# Mutating a nanobody against a PIN domain nuclease

The target is a PIN domain nuclease from an Acidobacteriota bacterium.

Target sequence: MNLLLDTSPFLWYITGSVVLPERVVEAIRAPNNDVALSVVSLREILMKHRLGRLHLPEEPGIYIPQQRERHQIAPLGLHEGALTHLAKLPALHVDPFDRLLICQAIEHNLTIVTADQSIQRYPVKTFWAKAL

Starting nanobody: EVQLAESGGGLVEPGGSLRLSCAASGRTISTDILGWGRQAPGKQRELVATIYTSGDTDYVDSVKGRFTISRDNAKNTVYLQMNSLKPEDTAVYYCNARRFGPNGRILRSWGQGTQVTVSS

The predicted pose of the binder on its target:
Amino acid sequence: MNLLLDTSPFLWYITGSVVLPERVVEAIRAPNNDVALSVVSLREILMKHRLGRLHLPEEPGIYIPQQRERHQIAPLGLHEGALTHLAKLPALHVDPFDRLLICQAIEHNLTIVTADQSIQRYPVKTFWAKAL
Amino acid sequence: EVQLAESGGGLVEPGGSLRLSCAASGRTISTDILGWGRQAPGKQRELVATIYTSGDTDYVDSVKGRFTISRDNAKNTVYLQMNSLKPEDTAVYYCNARRFGPNGRILRSWGQGTQVTVSS
Repeated sequence: MNLLLDTSPFLWYITGSVVLPERVVEAIRAPNNDVALSVVSLREILMKHRLGRLHLPEEPGIYIPQQRERHQIAPLGLHEGALTHLAKLPALHVDPFDRLLICQAIEHNLTIVTADQSIQRYPVKTFWAKAL
Repeated sequence: EVQLAESGGGLVEPGGSLRLSCAASGRTISTDILGWGRQAPGKQRELVATIYTSGDTDYVDSVKGRFTISRDNAKNTVYLQMNSLKPEDTAVYYCNARRFGPNGRILRSWGQGTQVTVSS
């Protein structure tokens, strides 16, 4: 699988949070899977940290890229080809970070790792472990 | 684009030491995540040591405290110092380079391998 991590799954993964289901951890660690984090998610993290809504052990502009590399998670840039999908997305929800992430997943044929049921309503592949 | 050439394998007695080298050519590897994998007869290849661009390292439990990965970016080379070798360490050892590619992909290169045999 070619996985694109939503912001919360990425943060849960690098901190070892029990909120992240074991099957999701296994998928992220699988040697045949490529796992990516969008620059859109980095922008969201920087914003939340500046607003005092997210606490990190170090400056996020340094910490997040280091943790991404340490966990062998590839960076995903945002380019014009992905953005053209915005005009075609249904107006199902208002989160601008999620809409950009969905566009990148469509453009690059990626599977979004997310617990967010509202993303599943879009024409995009999603992955989350079913309840045991 | 990167070619990886391992050397330093051989026959060694239990408790002995070897130093493996991997010379890279075709491009610099200073921005790569580097590692060593091994494949014992009849087994799957496993990555046993990793060194990140930061200099941080990771090891599998079976080699922790015995093996040390290091890099010399000026020589475009990665090393594996193997101490307190056991018969279970007998394998072909492969150098590995990982680079982040376009569109969220990871580009992986492996060397040809060097044989390490630990026996009396």

The site includes a helical patch (target Q66, E69 and R70), an adjoining loop and strand (target Q72 to L76), and nearby target N2, D34 and H108. The nanobody's CDR2 loop faces the helical patch, while CDR3 covers the rest.

All structures and binding outcomes here are computed, not measured. Residues belong to the nanobody unless labelled as the target's. Each variant is made from, and compared with, the best design so far, called the parent sequence.

## 1. T53S and R105E

Q: What do T53S in CDR2 and R105E in CDR3 do together?

A: Predicted affinity falls sharply. In the parent sequence, T53 hydrogen-bonds to target E69 and R105 rests against target N2. The variant has no reliable pose, so repulsion between E105 and target D34 is only a possibility.

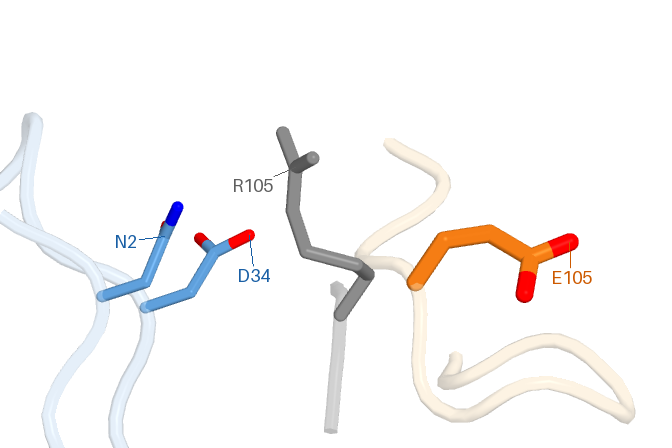
R105E is overlaid on the parent's pose near target N2 and D34, with the old side chain gray, the new one orange and target residues blue. These views use one predicted model apiece and draw its polar contacts as dashes; the text counts only contacts that most of the models share.

## 2. I33Y and I106R

Q: How does the nanobody respond to I33Y in CDR1 with I106R in CDR3?

A: Predicted binding is much weaker. I33 only grazes target E69 and Q72, while I106 lies against target D34 and hydrogen-bonds to it through the backbone. The larger replacements may crowd the interface, but the model cannot place this variant confidently.

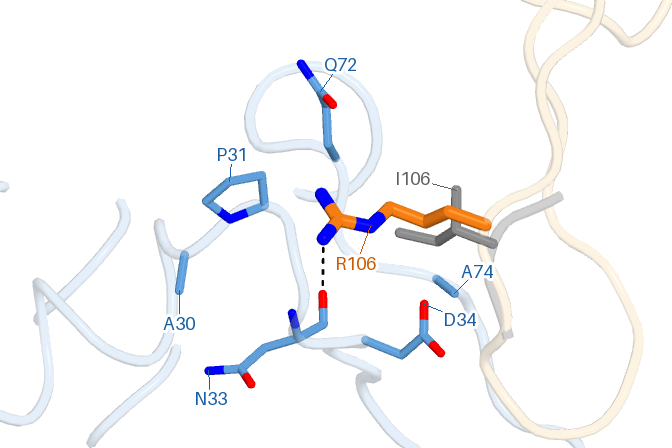
I106R is shown with target residues including D34, Q72 and A74.

## 3. Y52F and S54Y

Q: What follows from Y52F and S54Y in CDR2?

A: Predicted affinity rises, and both mutations enter the parent sequence. Without its hydroxyl, position 52 loses a hydrogen bond to the backbone of target R70, but the ring lies against target E69 and R70. Y54 reaches target Q66 and E69, where serine makes no steady contact, and T53 adds a backbone hydrogen bond to target E69. The rings plausibly cover the nonpolar stems of these long polar side chains, though neither mutation can be credited alone.

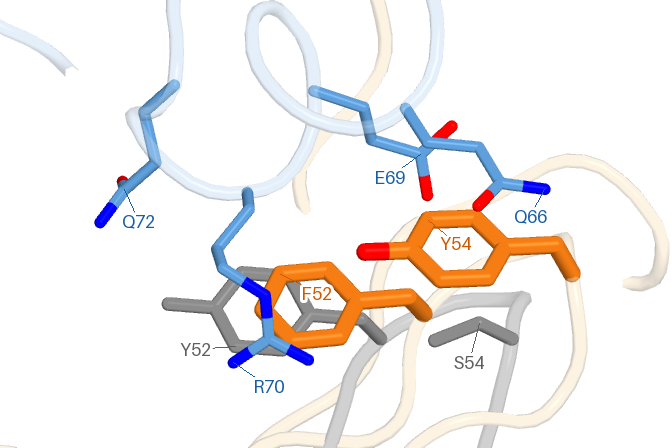
Y52F and S54Y are shown with target Q66, E69, R70 and Q72.

## 4. R105Y and I106Q

Q: What happens when CDR3 takes R105Y and I106Q?

A: The modelled interaction gets weaker. R105 in this parent touches target N2 and forms a salt bridge with target D34, whereas uncharged tyrosine only brushes them. Q106 exchanges isoleucine's contacts with target D34 for a hydrogen bond to the backbone of target Q72. N103 also loses its hydrogen bond to target H108.

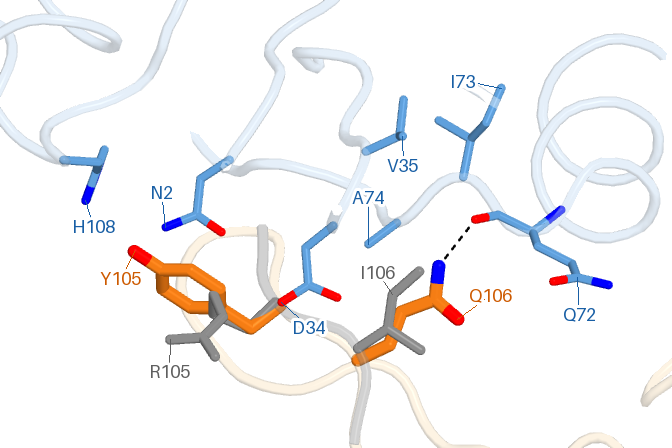
R105Y and I106Q appear with target residues including N2, D34, Q72 and H108.

## 5. D58E

Q: Does lengthening a CDR2 acid through D58E matter?

A: Predicted affinity is about the same, so the parent sequence keeps D58. Either acid forms a salt bridge with target R70, and glutamate's added packing there brings no evident benefit.

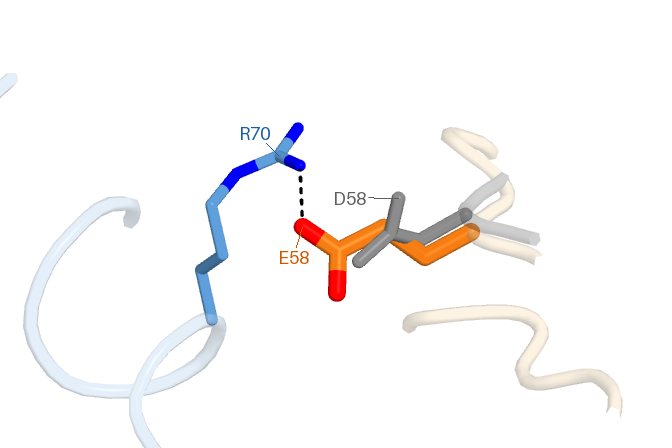
D58E is shown beside target R70.

## 6. Y54L and I106A

Q: What is the effect of two smaller side chains, Y54L and I106A?

A: The variant is predicted to bind far more weakly. Leucine hardly reaches target Q66 and E69, which tyrosine covers, and alanine gives up isoleucine's packing and backbone hydrogen bond at target D34. New hydrogen bonds from R105 to target N2 and H108 apparently do not compensate.

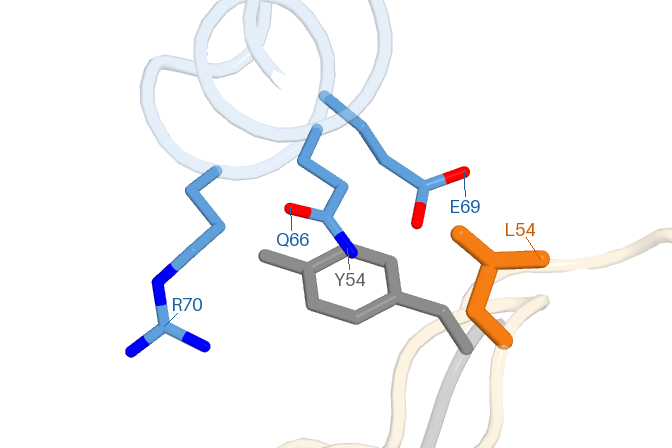
Y54L is shown with target Q66, E69 and R70.

## 7. Y54E and R108W

Q: How does Y54E fare alongside R108W in CDR3?

A: The pair is predicted to impair binding severely. E54 loses the ring's packing and puts a negative charge near target E69, which may repel it. Tryptophan removes the salt bridge between R108 and target D34 and merely skims target Q72.

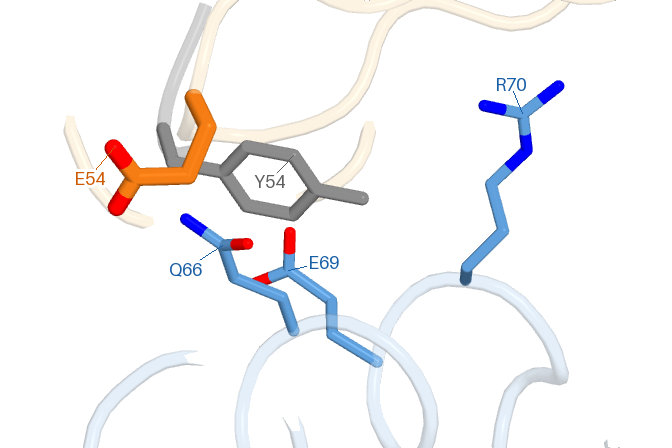
Y54E appears near target Q66, E69 and R70.

## 8. Y54Q and R105E

Q: What comes of combining Y54Q with R105E?

A: Predicted affinity falls steeply, and no dependable pose emerges. The mutations remove the ring covering target Q66 and E69 and reverse a charge that pairs with target D34. Either could be responsible.

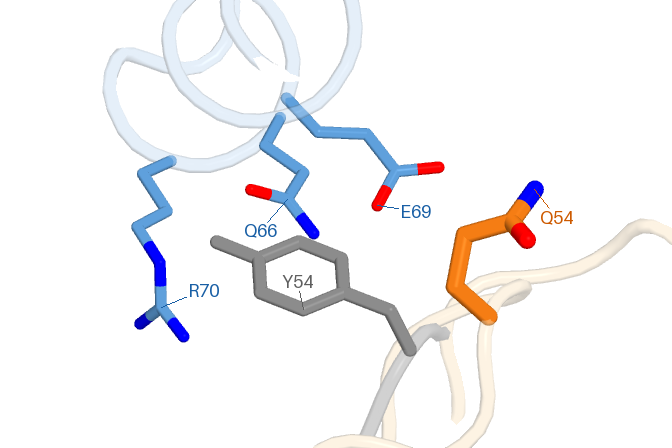
Y54Q is drawn with target Q66, E69 and R70.

## 9. F52Y and G104P

Q: What if the reversion F52Y accompanies G104P in CDR3?

A: Predicted binding is weaker. Either ring at 52 lies against target E69 and R70. Proline presses on target D34, A36 and L110 where glycine makes only glancing contact, while I106 loses its hold on target D34 and R98 its packing against target Q72. Rigid proline may reshape the loop, but its effect is not isolated.

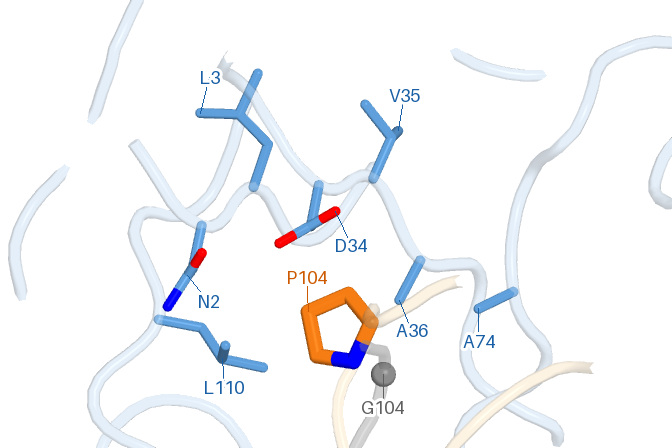
G104P is shown with target residues including D34, A36 and L110.

## 10. Y54K and G104L

Q: How do Y54K and G104L affect the complex?

A: The modelled interaction gets much weaker. Lysine replaces the ring on target Q66 and E69, and leucine adds bulk where glycine skims the target's strands. Crowding is plausible, but the pose is too uncertain to confirm it.

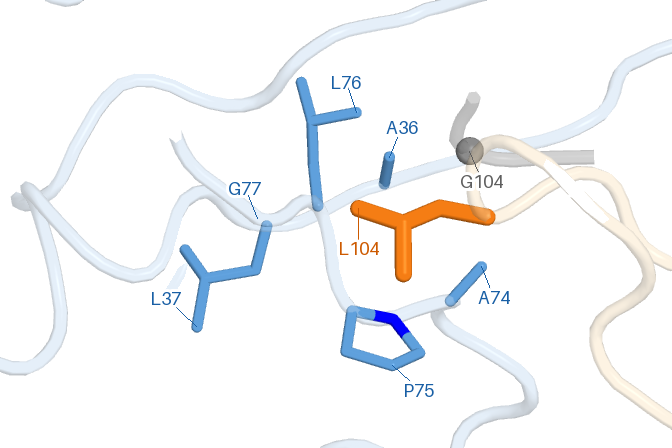
G104L is overlaid on the parent's pose near target residues including A36, A74, P75 and L76.

## 11. I106T

Q: What does I106T do on its own?

A: The variant is predicted to bind more tightly and becomes the parent sequence. Local contacts do not explain this, since threonine loses isoleucine's packing and backbone hydrogen bond at target D34. Elsewhere, Y54 gains a hydrogen bond to target R70, R105 gains one to the backbone of target H108, and F100 settles against target Q72. A smaller side chain may let the nanobody reseat, although D58 loses its salt bridge to target R70 and R98 its packing against target Q72.

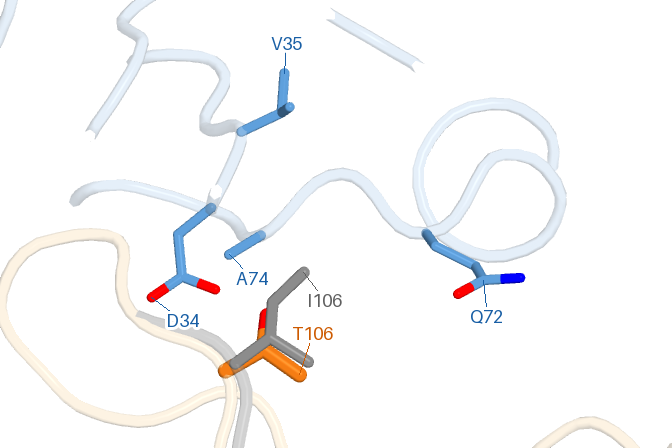
I106T is shown with target D34, V35, Q72 and A74.

## 12. D58E and P102G

Q: What results from D58E with P102G in CDR3?

A: Predicted binding is essentially unchanged, and neither mutation is kept. E58 forms a salt bridge with target R70, which D58 now scarcely reaches, while position 102 goes from no steady contact to grazing target L76. T106 gains a backbone hydrogen bond to target D34, but N103 loses packing against target H108, so the changes may cancel.

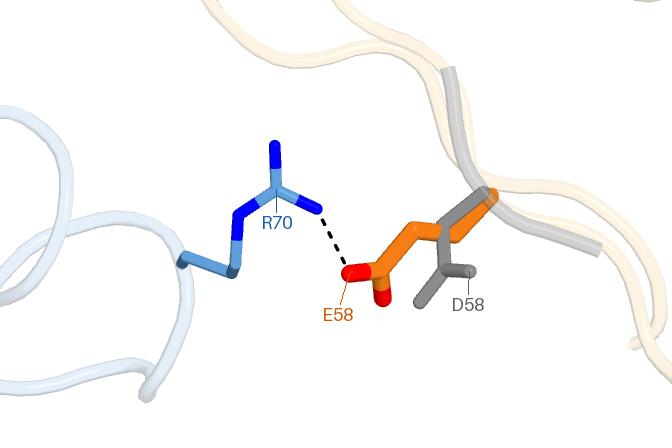
D58E is drawn with target R70.

## 13. G104Y

Q: What happens with G104Y alone?

A: Predicted affinity falls sharply. Unlike glycine, tyrosine leans on target L76 and H108, but N103 loses both its hydrogen bond and its packing with that histidine. Y54 also loses its hydrogen bond to target R70. Despite some new contacts elsewhere, the ring appears to displace more useful ones.

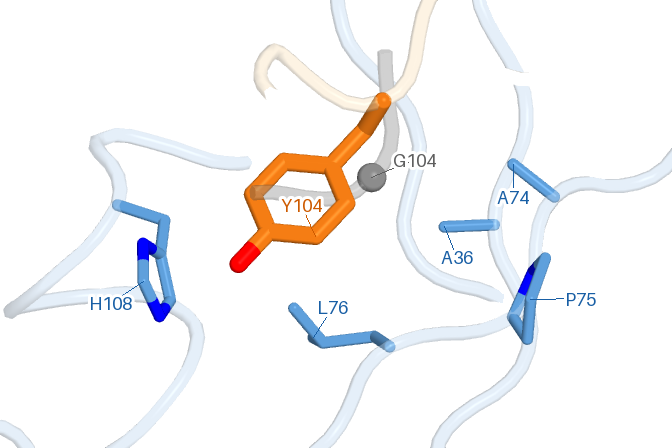
G104Y appears with target A36, A74, P75, L76 and H108.

## 14. Y54H and D56E

Q: How do Y54H and D56E perform in CDR2?

A: They are predicted to impair binding. E56 keeps aspartate's salt bridge to target R70. The smaller histidine ring only brushes target E69 and lacks tyrosine's hydrogen bond to target R70, and T53 loses its backbone hydrogen bond to target E69. This points toward Y54H without proving it responsible.

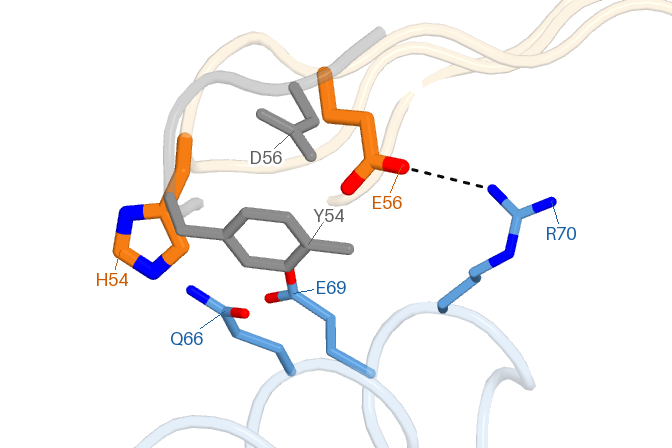
Y54H and D56E are shown with target Q66, E69 and R70.

## 15. F52N and R105I

Q: What follows from F52N paired with R105I?

A: Predicted binding is far weaker. N52 trades ring packing on target E69 and R70 for a hydrogen bond to the latter's backbone, and T53 loses its hydrogen bonds to target E69. I105 keeps none of arginine's contacts with target N2, D34 and H108. New packing, including L47 against target P31, suggests that the nanobody shifts.

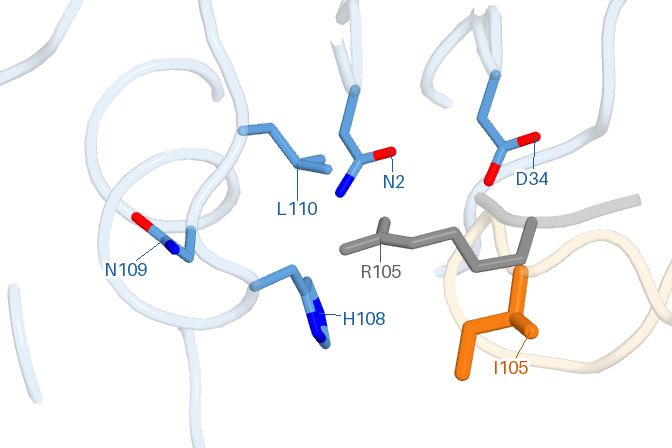
R105I is drawn with target N2, D34, H108, N109 and L110.

## 16. Y54W and T106M

Q: What do the larger side chains of Y54W and T106M bring?

A: The modelled interaction gets much weaker, with no trustworthy pose. Tryptophan may not reproduce tyrosine's fit against target Q66, E69 and R70, and methionine may crowd the spot where threonine lightly meets target D34 and A74.

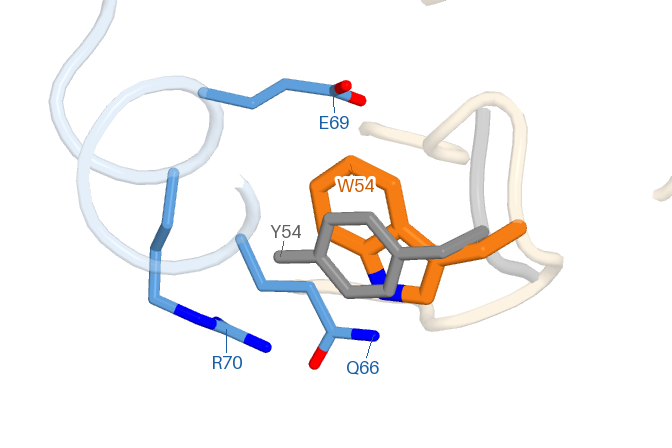
Y54W is overlaid on the parent's pose beside target Q66, E69 and R70.

## 17. I33N and R105E

Q: How does I33N behave together with R105E?

A: The variant is predicted to bind much more weakly and cannot be placed reliably. In the parent sequence, I33 rests against target E69, and R105 engages target N2, D34 and H108. Every variant carrying R105E behaves this way, consistent with repulsion by target D34, though each has a second mutation.

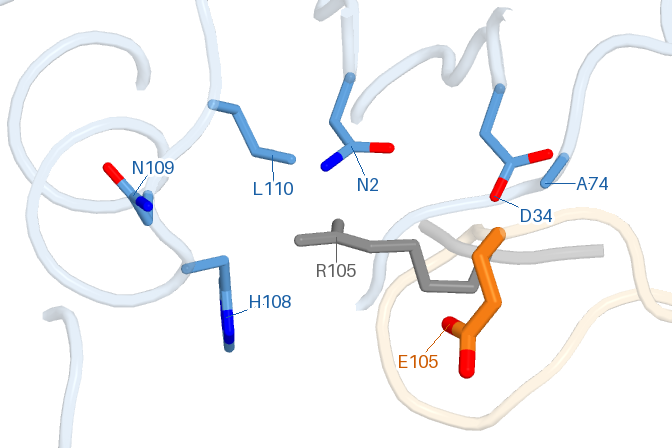
R105E is overlaid on the parent's pose near target residues including N2, D34 and H108.

## What this target wants from a binder

The best design carries Y52F, S54Y and I106T. Its predicted binding is far stronger than the starting nanobody's, and its interface is modelled with moderate confidence.

Final sequence: EVQLAESGGGLVEPGGSLRLSCAASGRTISTDILGWGRQAPGKQRELVATIFTYGDTDYVDSVKGRFTISRDNAKNTVYLQMNSLKPEDTAVYYCNARRFGPNGRTLRSWGQGTQVTVSS

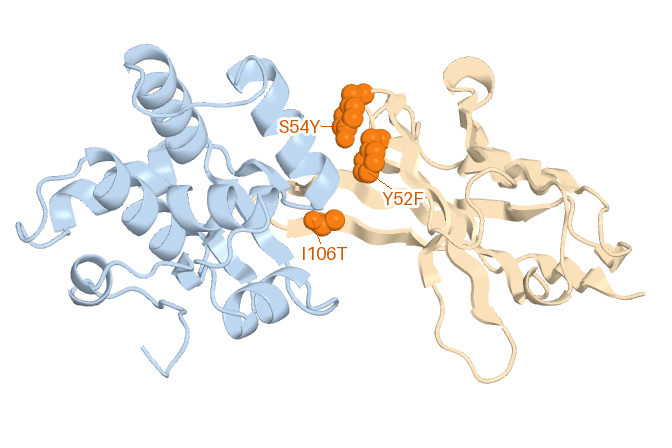
The final complex shows the target in pale blue and the nanobody in pale orange, with side chains that differ from the start as orange spheres.

At the helical patch of target Q66, E69 and R70, the predictions favor aromatic cover from F52 and Y54. Nonpolar I33 and hydrogen-bonding T53 also meet target E69, and an acid at 56 pairs with target R70. Either acid serves at 58.

In CDR3, they favor keeping the arginines at 105 and 108 near target D34, with tiny glycine at 104 and threonine at 106. The F100 ring spans target E69 and Q72 to P75, while R98 and N103 hydrogen-bond to target Q72 and H108 respectively, though no mutation tests these three positions.

The predictions argue against bulk at 104. Less certainly, because those mutations come in pairs, they also discourage replacing Y54, removing either arginine, placing a long side chain at 106, or putting an acid at 54 or 105, close to target E69 or D34.